# Designing a minibinder against a CBS-domain protein

The starting design is an 83-residue helical minibinder, and its target is a putative signal-transduction protein with CBS domains from Alphaproteobacteria.

Target sequence: MNQSFFLPVREVMTRDPQRIDGMATVREALARMENRGISSLVVDRRDERDEFGLLLAADIAREAIGKNRPLSRTNIYEIMTKPAPTVDAEMNIKYAVRFMSQFGMSHCLVLDNRDLVGLVTLRDMTIHYLREAEGR

Starting binder: MKLEEFQKFLELLKKDKNKNNKGKVLQILGVGYYLAEQLSEAEEKGEELTETAKNKFKYFVKKIKKTYPEDSEVIKKLKELEK

The two are predicted to dock like this:
């Protein structure tokens, strides 16, 4: 049950993920991803009562390109995941990886109450888990 | 509330195949997995849940009640957990 170490999500998360407006087009999202060298964007909530969204390059491939939708006339809100999946900042990454793996999720937002504090990926958590298990 | 009963409830949520619920259910399960971890630690240490965990349980309940109709199996089981 107990592991030899404890590593919370907050220690491995990306603290300043790139954001985009849900009314932006898929073309704009792809340009942002290319220019920044990233494959994920947080979709801003419309107001404090709304939820954050998540847009992955894989979502664009599957839902727009794969369905032959015009990229300059398709809005992000039409294909994003909303509400975005989340994990807790204090969660042990062992259990965060288990959760994300079980549901086929590569990215989750990290919220502190309702505030966006980061983004985690299955890949980054896996790499950090290995380093901690090996004492590096 | 006991870890075993909570885990059975999470398994019920995982069975939801309604595409319209997918994002909401995953968000609920993300909190649920954290709560299961907190319950496990509390039981092992003989301690009560932290205030943070208790507040997240309130969020968990609220989100479920917004997602499922009052007469659903999910709500019936949720009410049993709240006792």
């Amino acid at each position: 049950m107990n592991q030899s170490f404890f590593l919370p999500v907050r220690e491995v998360m990306t603290r300043d993920p790139q954001r985009i407006d849900g009314m932006a087009t898929v073309r704009e999202a792809l340009a942002r991803m290319e220019n920044r060298g990233i494959s994920s964007l947080v979709v801003d909530r419309r107001d404090e009562r709304d939820e954050f969204g998540l847009l992955l390059a894989a979502d664009i491939a599957r839902e727009a390109i794969g369905k032959n939708r015009p990229l300059s006339r398709t809005n992000i809100y039409e294909i994003m995941t909303k509400p975005a999946p989340t994990v807790d900042a204090e969660m042990n990454i062992k259990y965060a990886v288990r959760f994300m793996s079980q549901f086929g999720m590569s990215h989750c937002l990290v919220l502190d109450n309702r505030d966006l504090v980061g983004l985690v990926t299955l890949r980054d958590m896996t790499i950090h888990y290995l380093r901690e298990a090996e004492g590096r | 509330m006991k870890l075993e009963e909570f885990q059975k409830f999470l398994e019920l949520l995982k069975k939801d195949k309604n595409k319209n619920n997918k994002g909401k259910v995953l968000q609920i399960l993300g909190v649920g997995y954290y709560l299961a971890e907190q319950l496990s630690e509390a039981e092992e240490k003989g301690e009560e849940l932290t205030e943070t965990a208790k507040n997240k349980f309130k969020y968990f309940v609220k989100k479920i009640k917004k997602t499922y109709p009052e007469d659903s199996e999910v709500i019936k089981k949720l009410k049993e957990l709240e006792k």

Binder helix 2 supplies most of the interface, lying against the target's aromatic Y95, F99 and F103 and reaching P83, A84 and M91. Helix 1 also touches F103, while helix 3 offers lysines to the target's D88 and E51.

All structures and binding outcomes here are computed, not measured in a laboratory. Each trial swaps binder residues in the baseline, the best design so far.

## Trial 1: Q27S

Binder Q27, in helix 2, rests on target P83 and hydrogen-bonds to the A84 backbone. Does Q27S retain less affinity than the baseline?

Prediction: Yes, it retains less. The model finds no convincing placement for this binder. Serine is probably too short to reach the backbone as glutamine does.

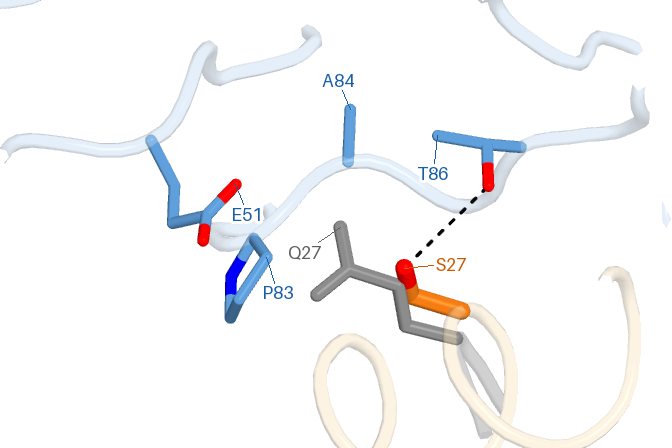
Q27S near target E51, P83, A84 and T86, with the old side chain gray, the new one orange and the target's residues blue. In every panel, a dashed line is a polar contact in that particular model; a bond that most other predictions lack is treated as absent in the text.

## Trial 2: K17M

Binder K17 sits in a loop without lasting target contact. Does K17M clear the bar set by the baseline?

Prediction: Yes, and surpasses it, becoming the new baseline. M17 touches target F103, which binder L29 leaves, and binder K56 and Y59 engage target D112 and N113, respectively. An uncharged, greasy side chain plausibly suits the aromatic patch better.

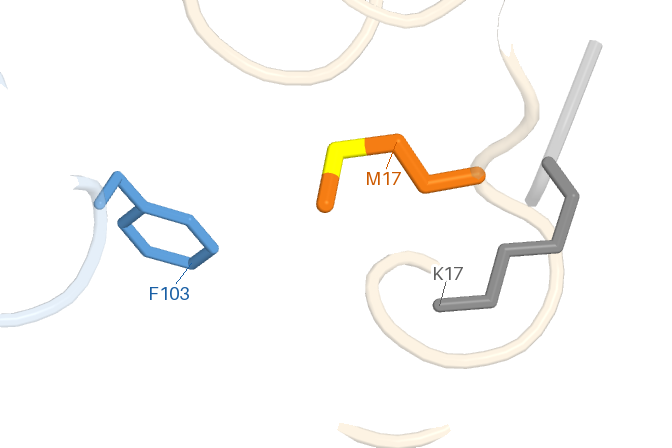
K17M beside target F103, with the old binder laid onto the new pose.

## Trial 3: Y33F

In the baseline, binder Y33 of helix 2 leans on target F99. Would you expect Y33F to destabilise the complex?

Prediction: No, stability likely stays about the same, and the baseline stands. F33 touches both F99 and F103, but contacts elsewhere lapse, including binder K56's salt bridge to target D112. Gains and losses may cancel.

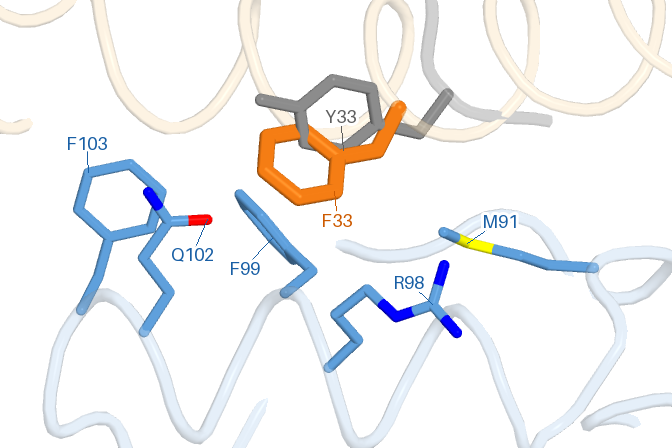
Y33F among target M91, F99, Q102 and F103.

## Trial 4: E37M

Binder E37, in helix 2, lies against target Y95. Does E37M hold onto the target as well as before?

Prediction: No, it holds on less well. Methionine still touches Y95, so the contacts do not explain the drop.

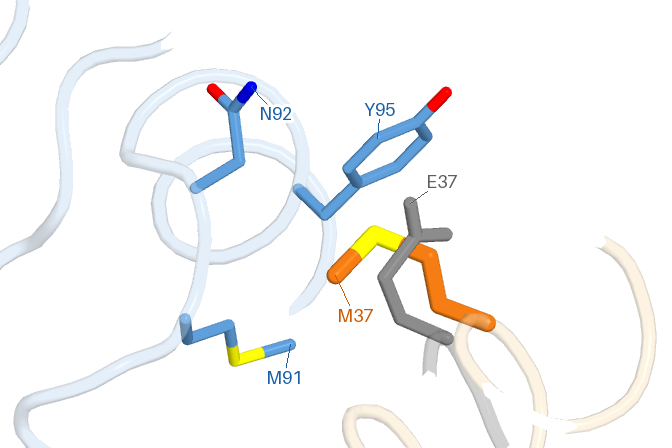
E37M near target M91, N92 and Y95.

## Trial 5: Y34W, E37F and Y59L

Binder Y34 touches target D88, E90 and M91, and E37 touches Y95. Binder Y59, in helix 3, meets target N113 and R114, hydrogen-bonding to the N113 backbone. Is the variant with Y34W, E37F and Y59L worse at binding?

Prediction: Yes, far worse, with no reliable docked structure. Leucine cannot make tyrosine's hydrogen bond, and the bulkier rings may crowd the interface, but no swap can be singled out.

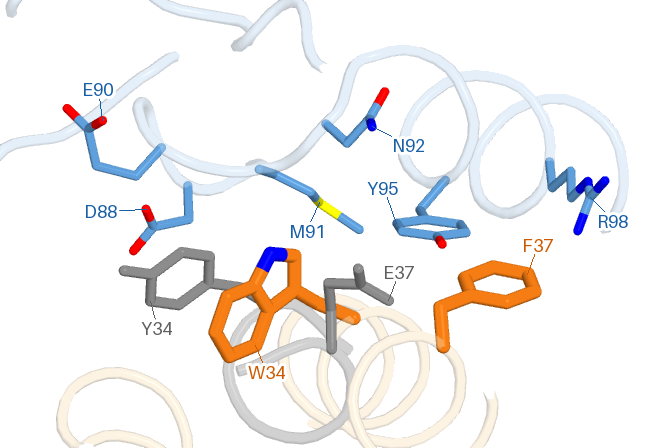
Y34W and E37F near target D88, E90, M91 and Y95.

## Trial 6: K14R, L26M and E37K

Binder K14, in helix 1, touches target F103. Binder L26 covers F99 and F103, and E37 meets Y95. Would K14R, L26M and E37K together raise or lower binding?

Prediction: Lower it sharply, most likely. The binder's position becomes uncertain. Altered packing on the aromatic patch or the charge reversal at 37 could be responsible.

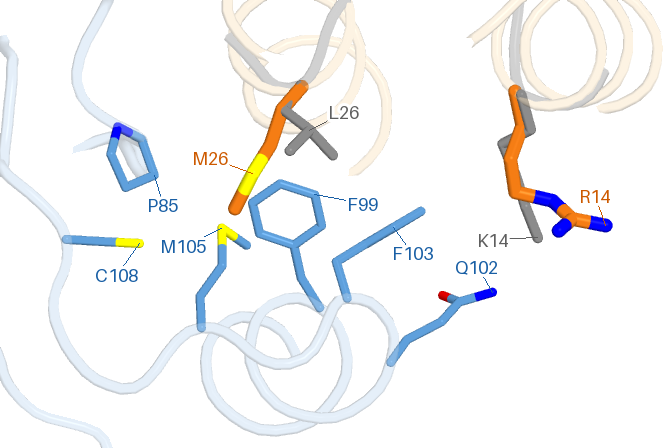
L26M and K14R near target F99, F103 and M105, with the variant laid onto the earlier design's pose.

## Trial 7: L29D

Binder L29, in helix 2, sits against target F99. Does L29D retain less affinity than the baseline?

Prediction: Yes, far less, and no dependable binding arrangement emerges. Aspartate probably pays heavily for shedding water beside a nonpolar ring that cannot offset its charge.

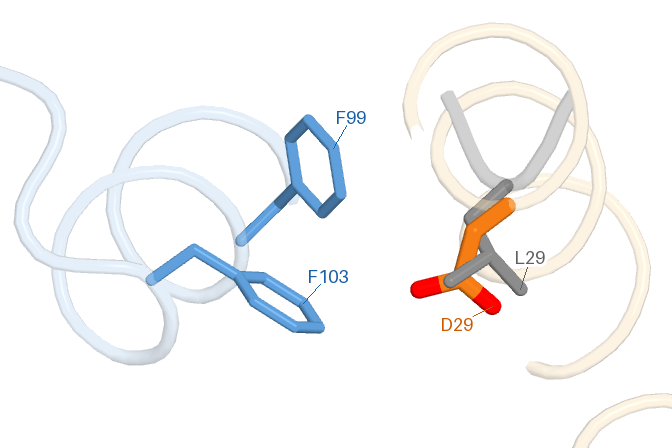
L29D facing target F99 and F103.

## Trial 8: L29F

The same binder leucine, on target F99, now becomes phenylalanine. I need a binder at least as good as the baseline: does L29F qualify?

Prediction: Yes, it does better and becomes the baseline. F29 spans F99 and F103, while binder K14 leaves F103. Binder G30 gains a backbone-to-backbone hydrogen bond with target D88. The ring seems to fill the hydrophobic patch more fully, perhaps seating helix 2 more snugly.

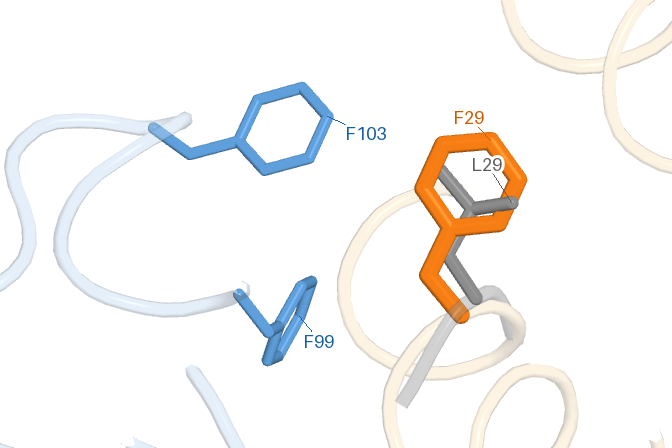
L29F facing target F99 and F103.

## Trial 9: G23E, Q27N and K56L

Binder G23 grazes target P83, and Q27 touches P83, T86 and the A84 backbone. Binder K56 meets target E90 and forms salt bridges with D88 and D112. Would you expect G23E, Q27N and K56L to destabilise the complex?

Prediction: Yes, likely severely, and the model cannot place the binder with confidence. Asparagine has less reach and leucine cannot pair with acids, though each swap's share is unknown.

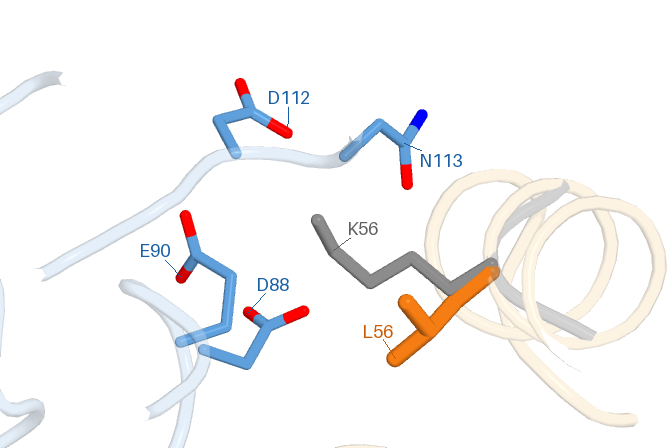
K56L near target D88, E90 and D112, with the variant laid onto the earlier design's pose.

## Trial 10: M17L, Y33W and K56T

Binder M17 now only brushes target F103, Y33 rests on F99, and K56 pairs with D88 and D112. With M17L, Y33W and K56T, does the binder hold on as well as before?

Prediction: No, far less well, with no trustworthy model of the complex. Removing K56's charge is a suspect again, but tryptophan's bulk or the loop change could also matter.

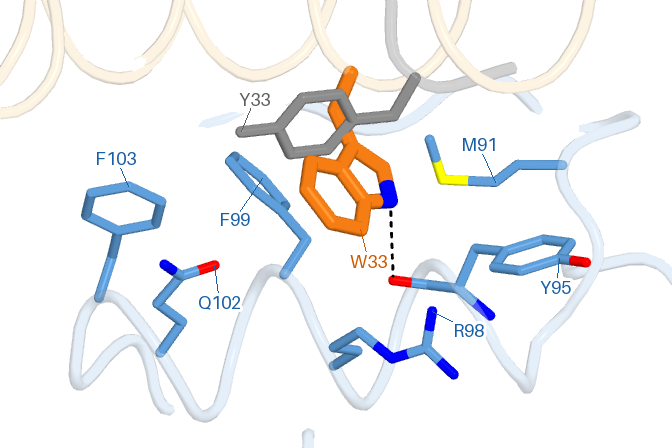
Y33W among target M91, Y95, F99 and F103.

## Trial 11: Q27R

Binder Q27 lies on target P83 and T86 and hydrogen-bonds to the A84 backbone. Is Q27R worse at binding than the baseline?

Prediction: Yes, worse. Arginine keeps T86 but trades P83 and A84 for a salt bridge with E51 and a hydrogen bond to the N113 backbone. Binder G30 and Y59 lose their hydrogen bonds to the target backbone. Since serine also fares worse, glutamine's intermediate length seems to matter.

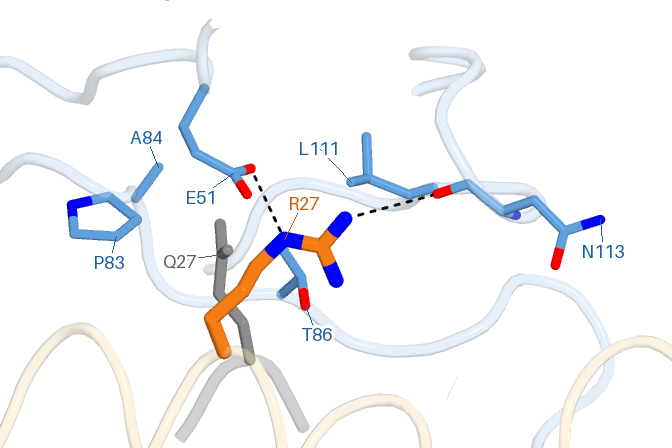
Q27R near target E51, P83, A84, T86 and N113.

## Trial 12: A36V

Binder A36, in helix 2, makes no persistent target contact. Would A36V raise or lower binding?

Prediction: Lower it, most likely. Valine also stays off the target, and binder E37 gains contact with target N92. The contacts do not account for the loss, though branched valine generally suits helices less than alanine.

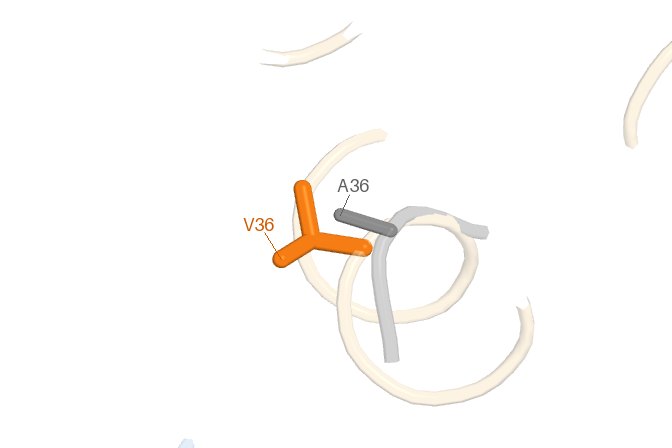
A36V, with no target residue close enough to be drawn.

## Trial 13: Y34H, K63H and K66G

Binder Y34 touches target D88, E90 and M91. In helix 3, K63 pairs with target E51, and K66 hydrogen-bonds to the R49 backbone while lying near the like-charged R114. Do Y34H, K63H and K66G leave less affinity?

Prediction: Yes, less. H34 keeps tyrosine's partners, but H63 and G66 disengage. Binder G30 loses its bond to D88, and K14 returns to F103. The missing lysine contacts may contribute, though their effect is not isolated.

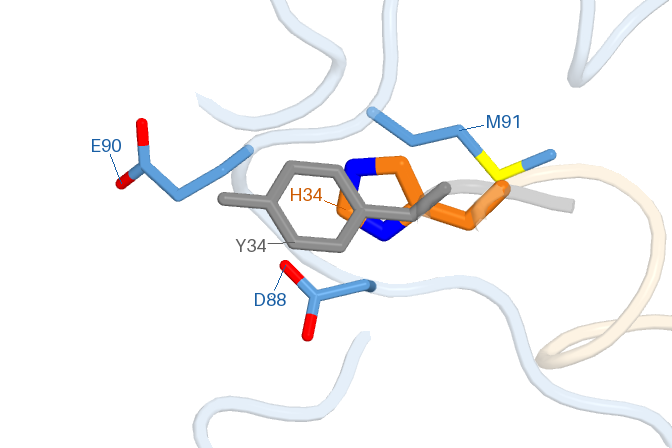
Y34H beside target D88, E90 and M91.

## Trial 14: Y33F

Binder Y33 still rests on target F99, with F29 now nearby. Does Y33F at least match this baseline?

Prediction: No, it falls short. F33 touches M91 and F99, and binder E37 bonds to the target's N92 backbone, but the G30–D88 bond disappears. This swap was neutral with L29, so its effect appears to depend on its surroundings.

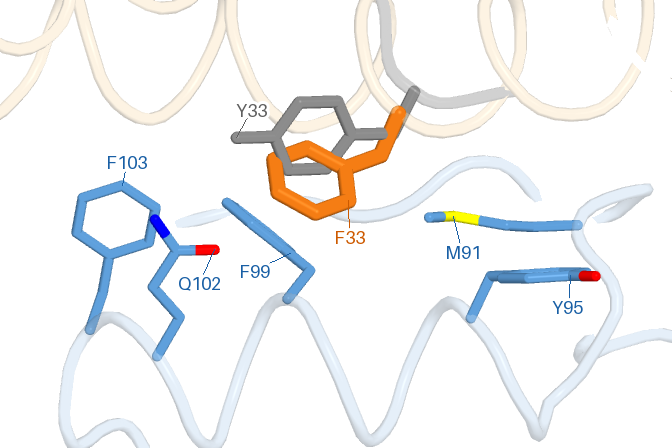
Y33F among target M91, Y95, F99 and F103.

## Trial 15: F29W

Binder F29 spans target F99 and F103. Would you expect F29W to destabilise the complex?

Prediction: Yes, likely by a lot, and no credible docking is found. Tryptophan is probably too large for a space that accepts leucine and favors phenylalanine.

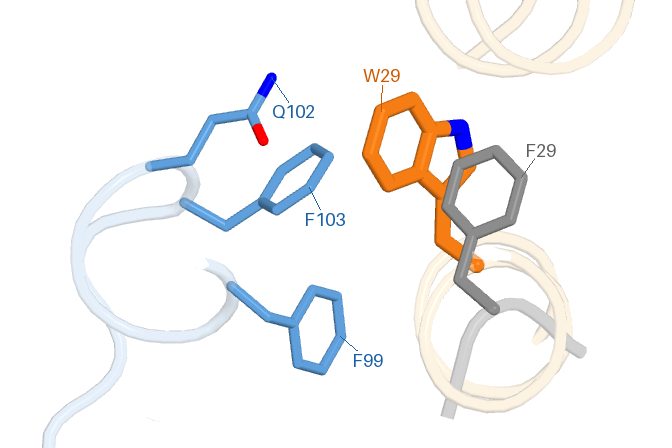
F29W near target F99, Q102 and F103.

## Trial 16: Y33F, K62E and I75V

Binder Y33 touches target F99, while K62 in helix 3 and I75 in helix 4 have no regular target partner. With Y33F, K62E and I75V, does the binder hold on as well as before?

Prediction: Yes, and even better, so these swaps are kept. F33 covers F99 and F103, E62 forms a salt bridge with target R114, and V75 stays off the target. Because Y33F alone hurts this baseline, the gain seems to need at least one companion swap. The new charge pair is a plausible contributor, but K62E is not tested alone.

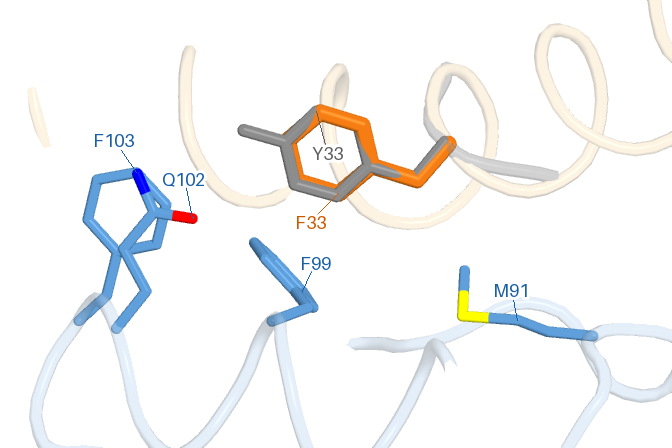
Y33F among target M91, F99, Q102 and F103.

## What this target wants from a binder

The best design carries K17M, L29F, Y33F, K62E and I75V. It is predicted to bind far better than the start, with a confidently modelled interface.

Final binder: MKLEEFQKFLELLKKDMNKNNKGKVLQIFGVGFYLAEQLSEAEEKGEELTETAKNKFKYFVEKIKKTYPEDSEVVKKLKELEK

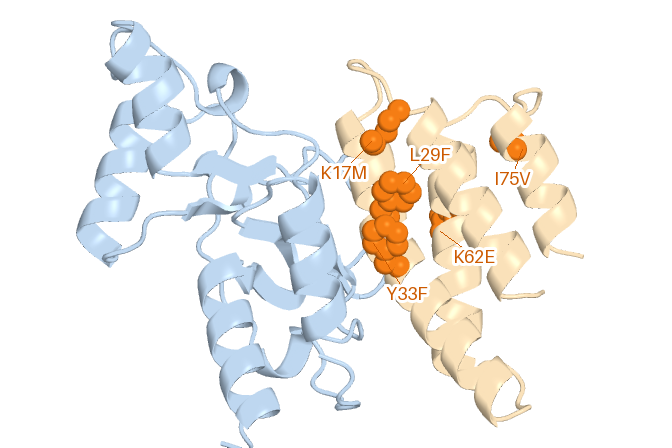
The whole final complex, with the target pale blue, the binder pale orange and side chains that differ from the start as orange spheres.

The predictions favor a close-fitting hydrophobic cover for target F99 and F103, supplied by binder L26, F29 and F33. Phenylalanine is the best residue tried at 29, whereas at 33 it appears only in a favorable combination. Methionine is preferred to lysine at 17, although it makes no steady contact in the final model.

Along helix 2, they favor glutamine at 27 for the target's A84 backbone and glutamate over methionine at 37, beside Y95. Binder G30 bonds to the D88 backbone, and Y34 lies on D88, E90 and M91.

On helix 3, the favored design matches charges: binder K56 with target D88 and D112, K63 with E51, and E62 with R114. Binder Y59 and K66 bond to the N113 and R49 backbones. The support for these positions comes from modelled contacts and combined swaps.

The predictions argue against aspartate or tryptophan at 29, serine or arginine at 27, valine at 36, and combinations that strip helix 3 of its polar contacts.